A tryptophan is the only aromatic residue in this site, a patch of strands and loops where small hydrophobic side chains mix with acidic ones. The target is the bacterial dihydrolipoamide acyltransferase component of the branched-chain alpha-keto acid dehydrogenase complex, possibly just one domain of it, and the binder is an antibody Fv.

Target sequence: MPKWGMTMQEGTLAGWEVAVGDSVDEGQPLAAVSTDKVDSDVEAPVSGTVTEICVEKGASVAVGTVLCRIETA

Starting design: VH: EVQLVESGPALVKPTQTLTLTCSFSGFSLSTNRLGVSWIRQPPGKALEWLALILDTSSSDYITYSSSLKTRLTISKDTSKSQVVLTMTNMDPVDTATYYCARTEIERGKGRIYLDLWGRGTLVTVSS VL: QPVLTQPPSASGTPGQRVTISCSGSSSNIGRFGVSWYQQVPGTAPKLLIYGNNKRPSGVPDRFSGSKSATSASLAISGLQSEDEADYYCAARLNPYTATLVFGGGTKLTVL

In silico complex, binder last:
């Protein structure tokens, strides 16, 4: 069952801590979004396998942008 | 015994489609989220990675070498412990030994490595 | 231009230490490091080093690996005649796809 890593912040995708094919735990940092004020982490909403990264480092993102796809058991 | 064994035709004519089967035993792809890669090596030349199929629990993650993507299809049959590669429009330059290999992606690091290899099967493409 | 560059050959005498280099970029080797494979002539490759410097069970500790921001190195200490083989580095290309690339290989001759 697919789930989505999403940003709650507008900003720039600062980097990825994970890569496609990686197994992740719920709450694990996936990526960082740089805002005008601070960097914020995007955390895995569930445990699973990262099967897609939708936004590359350096891209602008809006609130609610889907950043990655996670396949659960 | 933990192993992978490649099978398929030894000789293919130009323009034909090659179908290779990787039969594995002694392990399951789903237990540790393992994958299978295909790699080829033309005689006297370097290894070239071709494709990966990775078990993701509900669906498969599949990826191909960018230069060969339009010619390759990889699939698996979990009930038979097999992975199948097809490669279309074969040409004499595709003459190579073809290997399948068990693939791990290192948890938290995303590193890819091939920890167990089959013996390989030579495919000659000739008229 | 190849993505990963290895010297085509290397040599040493028994007992010596030799190194084999693998040059890439910060986005592949710098981010993910390399794995190393040994291929004895006429046989399939086998995993020699993974995670830059880890050895699978059965690989002697005279094999070791290291990396920098853009390159990696395989070191073989106490060189033995059975170490005569081809050595390949491999690296993941990027985090966005699970794709791997091999270096061109290094033929090691034990004199």
């Amino acid at each position: 069952m697919p789930k989505w890593g999403m940003t709650m912040q507008e900003g720039t995708l600062a980097g990825w801590e994970v890569a496609v094919g990686d197994s992740v735990d719920e709450g694990q940092p996936l990526a960082a979004v740089s805002t005008d004020k601070v960097d914020s982490d995007v955390e895995a909403p569930v445990s699973g396998t990262v099967t897609e990264i939708c936004v590359e480092k350096g891209a602008s993102v809006a609130v609610g942008t889907v950043l990655c796809r996670i396949e659960t058991a | 015994e933990v192993q992978l064994v490649e099978s398929g035709p030894a000789l293919v004519k130009p323009t034909q489609t090659l179908t290779l089967t990787c039969s594995f035993s002694g392990f399951s792809l789903s237990t540790n989220r393992l994958g299978v890669s295909w790699i080829r090596q033309p005689p006297g030349k370097a290894l070239e990675w071709l494709a990966l199929i990775l078990d993701t629990s509900s669906s498969d993650y599949i990826t191909y070498s960018s230069s060969l993507k339009t010619r390759l299809t990889i699939s698996k049959d979990t009930s038979k412990s097999q992975v199948v590669l097809t490669m279309t429009n074969m040409d004499p330059v595709d003459t190579a030994t073809y290997y399948c290999a068990r693939t791990e992606i290192e948890r938290g690091k995303g590193r890819i490595y091939l920890d167990l290899w089959g013996r390989g099967t030579l495919v000659t493409v000739s008229s | 231009q190849p993505v990963l560059t290895q010297p085509p050959s290397a040599s040493g005498t028994p007992g010596q230490r030799v190194t084999i280099s693998c040059s890439g970029s910060s986005s592949n080797i710098g981010r993910f490091g390399v794995s190393w494979y040994q291929q004895v002539p006429g046989t399939a490759p086998k995993l020699l080093i993974y995670g830059n410097n880890k050895r699978p069970s059965g690989v002697p500790d005279r094999f070791s690996g290291s990396k920098s921001a853009t390159s990696a190195s395989l070191a073989i200490s106490g060189l033995q005649s059975e170490d005569e083989a081809d050595y390949y580095c491999a690296a993941r290309l990027n985090p966005y796809t699970a794709t791997l690339v091999f270096g061109g290989g290094t033929k090691l001759t034990v004199l």

All structures and outcomes here are computed predictions, and none is measured. Numbering runs sequentially along each chain. Binder residues are marked VH or VL, and unmarked residues belong to the target.

At the start, CDR-H2 lies against V20, G21, T51, E71 and T72, while CDR-H3 meets the stretch from G21 to D25. The VL loops cover W16, A19 and V20 and reach I53, E56 and K57.

Round 1 tries VH K109R, after which predicted binding is worse than that of the starting design. This CDR-H3 lysine only grazes D22, and so does arginine. The positive charge is kept and the bulkier group gains nothing, but the contacts do not explain the decline.

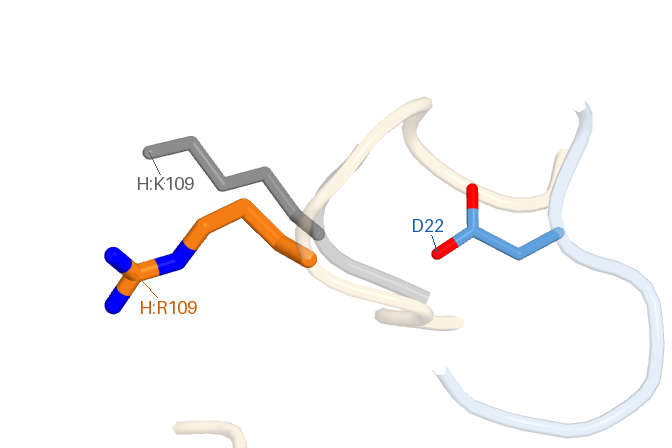
VH K109R beside target D22, with the old side chain in gray, the new one in orange and the target in blue. Each close-up shows one of several predicted models, with close polar atoms joined by dashes; the description keeps to bonds found in a majority of the models.

With VH E106R in round 2, the binder is expected to bind much less tightly. The CDR-H3 glutamate has only a glancing contact with D22, and the arginine variant cannot be placed reliably on the target. A positive charge might seem suited to an acidic neighbour, but the glutamate may matter more to the loop's own shape.

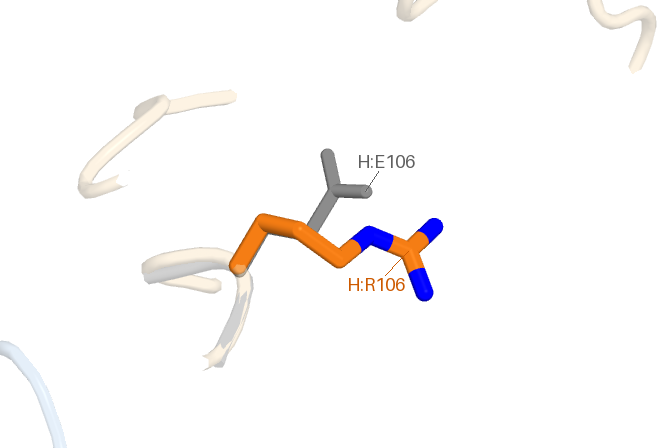
VH E106R, with no target residue near enough to show.

If round 3's VL R31F goes ahead, the starting design is predicted to be roughly matched as a binder. The CDR-L1 arginine hydrogen-bonds to the backbone of W16, whereas phenylalanine just brushes that residue. Elsewhere, VH G110 gains a backbone hydrogen bond to D22, which may offset the loss. The change is not kept.

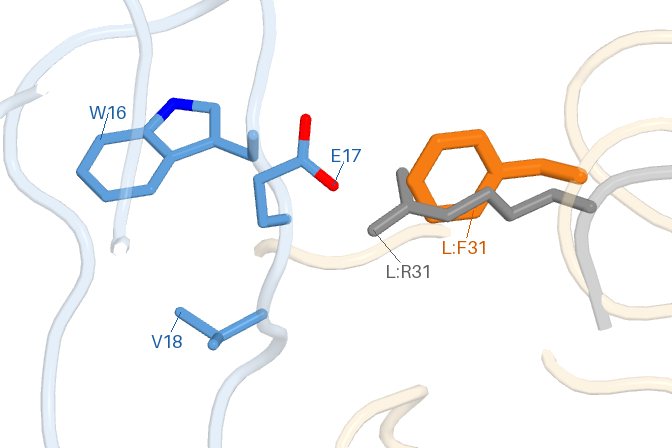
VL R31F with target W16, E17 and V18.

Round 4 brings VH T56V, and predicted binding is better than that of the starting design. Threonine at this CDR-H2 position packs against T51. Valine, similar in shape but with a methyl in place of the hydroxyl, rests against T49, T51 and E71, and neighbouring VH S57 now touches A73. The threonines and the glutamate's carbon chain probably offer a surface that suits a nonpolar group. This becomes the best design so far.

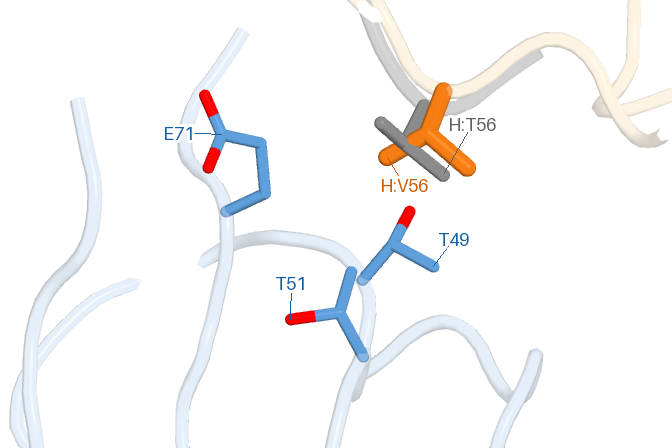
VH T56V with target T49, T51 and E71.

With VH S58N added in round 5, the binder is expected to bind less tightly. In the best design so far, this CDR-H2 serine makes only faint contact with E71. Asparagine forms a hydrogen bond to the backbone of T72 instead. The new bond brings no net benefit, and the contacts leave the reason unclear.

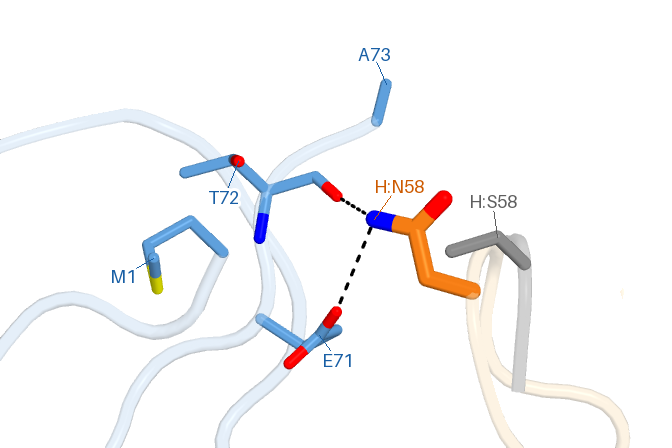
VH S58N with target M1, E71, T72 and A73.

Round 6 returns to VH K109R, now alongside VH T56V. If it goes ahead, the best design so far is predicted to remain much the better binder. Again both lysine and arginine merely skim D22. The contacts give no explanation, but arginine is disfavored on both backgrounds.

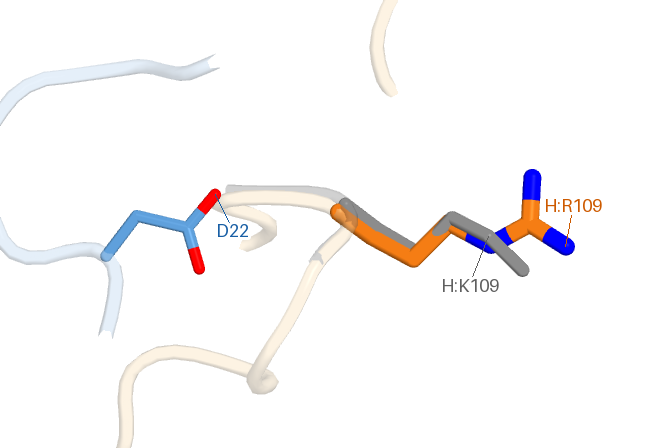
VH K109R on the VH T56V background, with target D22.

Predicted binding after VH G35Q, in round 7, is better than that of the best design so far. Neither glycine nor glutamine at this CDR-H1 position keeps any steady contact with the target. The difference appears in CDR-H3, where VH K109 and VH G110 gain backbone hydrogen bonds to D22. Glutamine may support that loop from within the antibody, holding its backbone toward the aspartate. The change is carried forward with VH T56V.

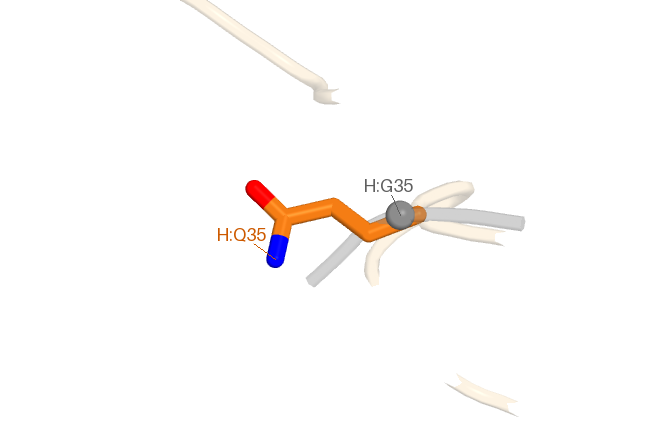
VH G35Q, with no target residue within drawing range.

With VL R92Y in round 8, the binder is expected to bind far less tightly. The CDR-L3 arginine lies against A19 and hydrogen-bonds to the backbone of V20, while the tyrosine variant has no dependable placement on the target. A rigid ring probably cannot reproduce the reach of a flexible chain tipped with hydrogen-bond donors.

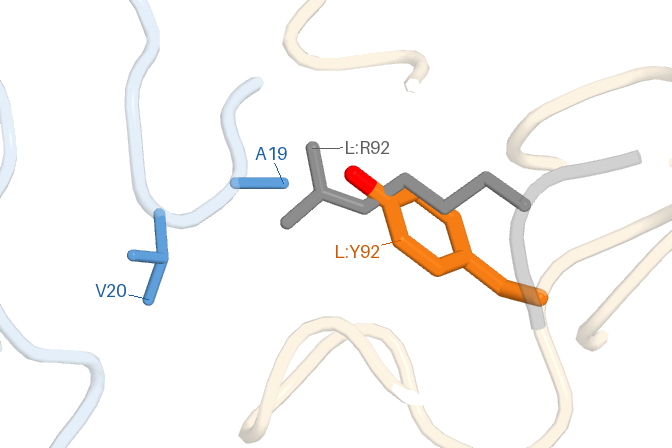
VL R92Y with target A19 and V20.

If VL Y96Q goes ahead in round 9, the best design so far is predicted to stay the better binder. This CDR-L3 tyrosine packs against I53 and E56 and hydrogen-bonds to the backbone of K57. Glutamine keeps only the I53 contact. It is polar too, but seems to lack the breadth and length to cover this surface and reach the backbone beyond.

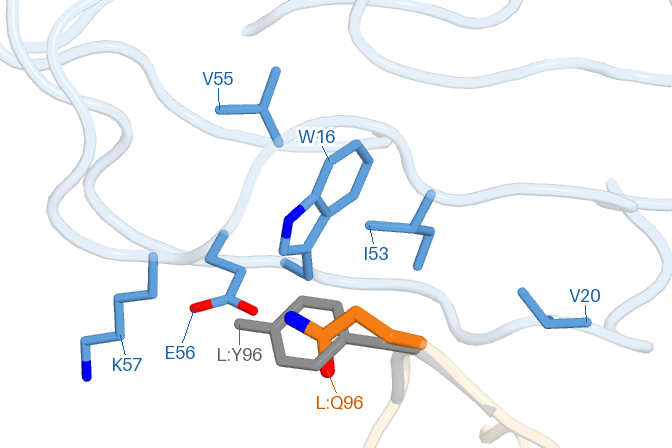
VL Y96Q with target W16, V20, I53, V55, E56 and K57.

Round 10 tests VH G108N, and predicted binding is on par with that of the best design so far. Asparagine preserves the glycine's backbone hydrogen bond to D22 and adds a bond to Q28. However, VH K109 loses its backbone bond to D22, and VL R92 no longer packs against A19. Gain and losses appear to cancel, and the glycine stays.

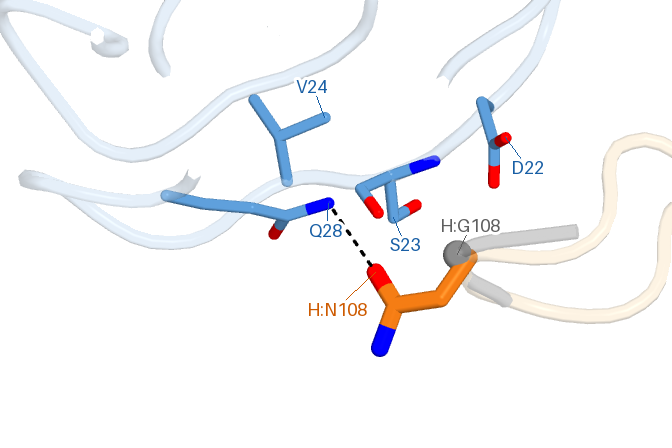
VH G108N with target D22, S23, V24 and Q28.

With VH G108R in round 11, the binder is expected to bind much less tightly. Arginine keeps the backbone bond to D22, forms a salt bridge with D25, and both packs against and hydrogen-bonds to Q28. VH K109 again loses its bond to D22, but that also happens with asparagine, so it cannot alone account for the drop. The larger side chain may strain the loop in ways the contacts do not reveal.

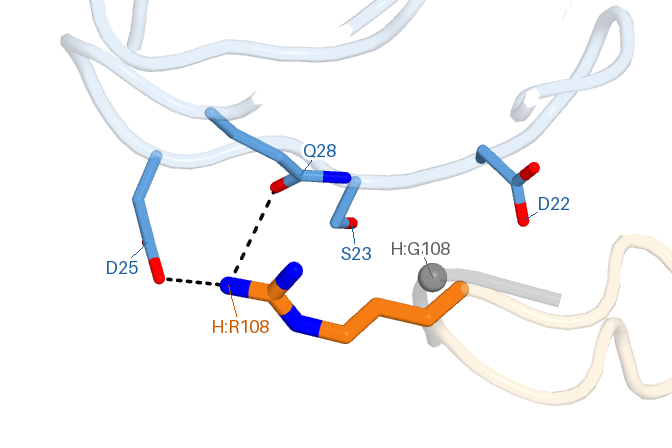
VH G108R with target D22, S23, D25 and Q28.

If round 12's VH G110D goes ahead, the best design so far is predicted to be the better binder by a wide margin. The glycine's backbone hydrogen-bonds to D22, and the aspartate variant yields no trustworthy binding arrangement. Likely causes are repulsion from D22 and crowding where there was no side chain before.

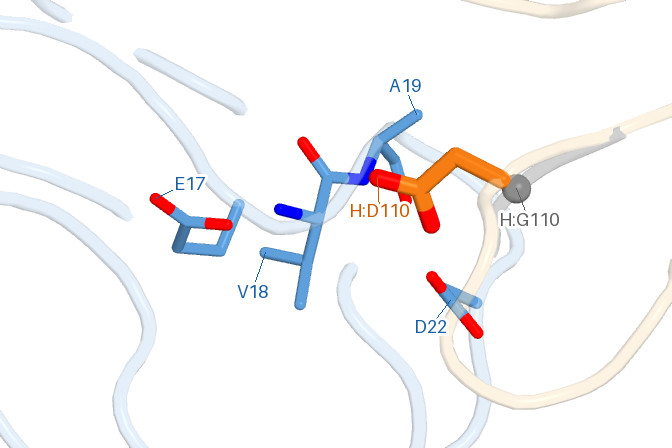
VH G110D, laid onto the earlier design's pose, with target E17, V18, A19 and D22.

Predicted binding after VH E106V, in round 13, is worse than that of the best design so far. Valine, like glutamate, hardly meets D22, and a new hydrogen bond from VH S57 to E71 does not rescue the variant. Since both arginine and valine fare worse here, the glutamate plausibly has a role within the antibody.

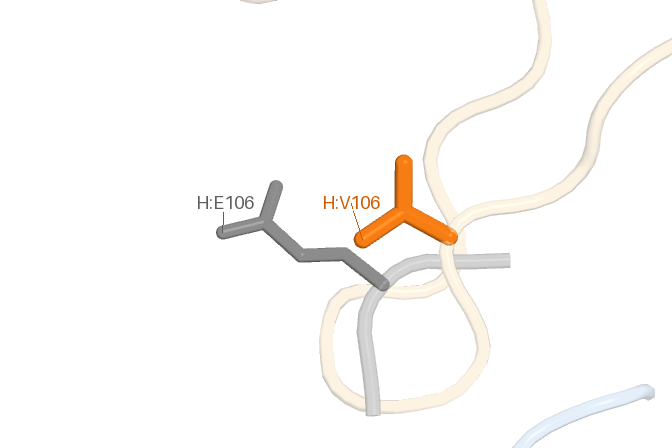
VH E106V, with no target residue close enough to appear.

With VL R92I in round 14, the binder is expected to bind far less tightly. Isoleucine loses the arginine's bond to the V20 backbone and only brushes A19. CDR-L1 is affected too: VL F32 shifts its packing from A19 to V18, and VL R31 loses a backbone hydrogen bond to V18 that the best design so far makes. Taken with the tyrosine result, this suggests that arginine's reach and polar tip help seat both VL loops.

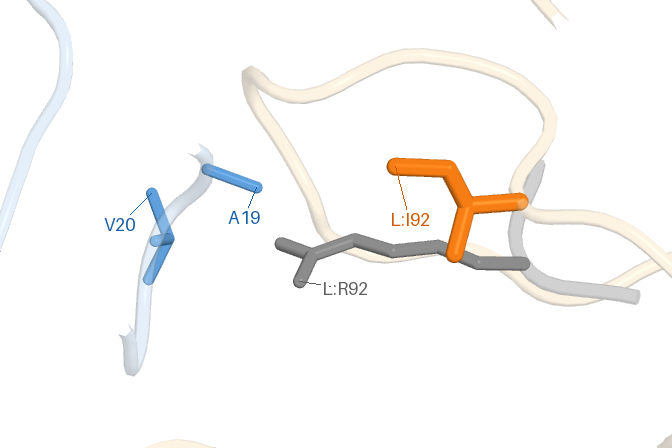
VL R92I with target A19 and V20.

If VH S58K goes ahead in round 15, the best design so far is predicted to be about equalled. By now the serine packs against M1 and hydrogen-bonds to E71 through both backbone and side chain. Lysine keeps only the backbone bond and forms no salt bridge, but VH S59 gains backbone and side-chain bonds to E71. The neighbour appears to compensate, and the change is not kept.

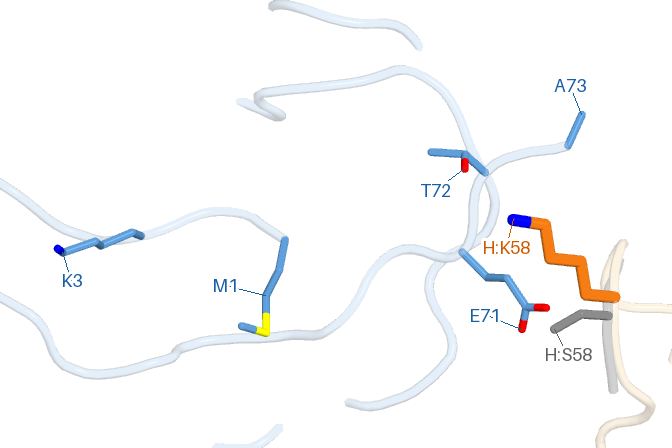
VH S58K with target M1, K3, E71, T72 and A73.

The best design overall carries VH T56V and VH G35Q. It is predicted to bind far better than the starting design, with moderate confidence in the modelled interface.

Final design: VH: EVQLVESGPALVKPTQTLTLTCSFSGFSLSTNRLQVSWIRQPPGKALEWLALILDVSSSDYITYSSSLKTRLTISKDTSKSQVVLTMTNMDPVDTATYYCARTEIERGKGRIYLDLWGRGTLVTVSS VL: QPVLTQPPSASGTPGQRVTISCSGSSSNIGRFGVSWYQQVPGTAPKLLIYGNNKRPSGVPDRFSGSKSATSASLAISGLQSEDEADYYCAARLNPYTATLVFGGGTKLTVL

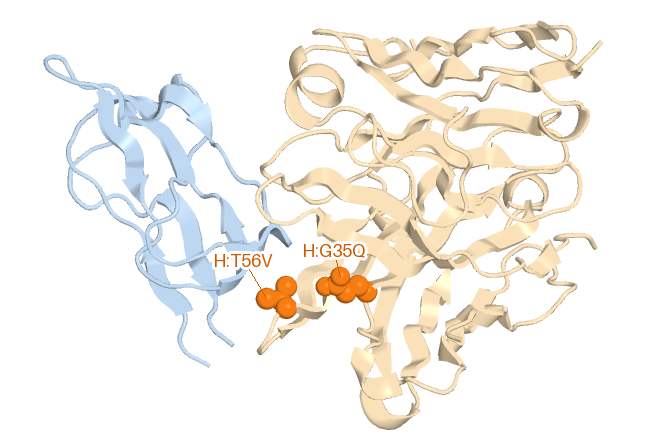
The whole final complex, with the target in pale blue, the binder in pale orange and the side chains that differ from the start as orange spheres.

The predictions favor a binder that offers D22 the backbone of CDR-H3, from VH G108 through VH G110, with glutamine at VH 35 apparently helping indirectly. They favor a small nonpolar side chain at VH 56 against T49, T51 and E71, and serine at VH 58 beside E71, where lysine does about as well and asparagine worse. On the VL side, they favor arginine at 92 for A19 and the V20 backbone, and tyrosine at 96 to span I53, E56 and K57. VL 31 tolerates phenylalanine and VH 108 asparagine, without gain. The VH R107 salt bridge to D25 and the VL P95 contacts with A19 and V20 are present in both the starting and final designs but are untested.

The changes to avoid, on these predictions, are replacing VH E106, putting aspartate at VH 110, shortening VL Y96 to glutamine, and trading VL R92 for an aromatic or branched side chain. Although the site is acidic, arginine is disfavored at VH 106, 108 and 109, even where it forms a salt bridge.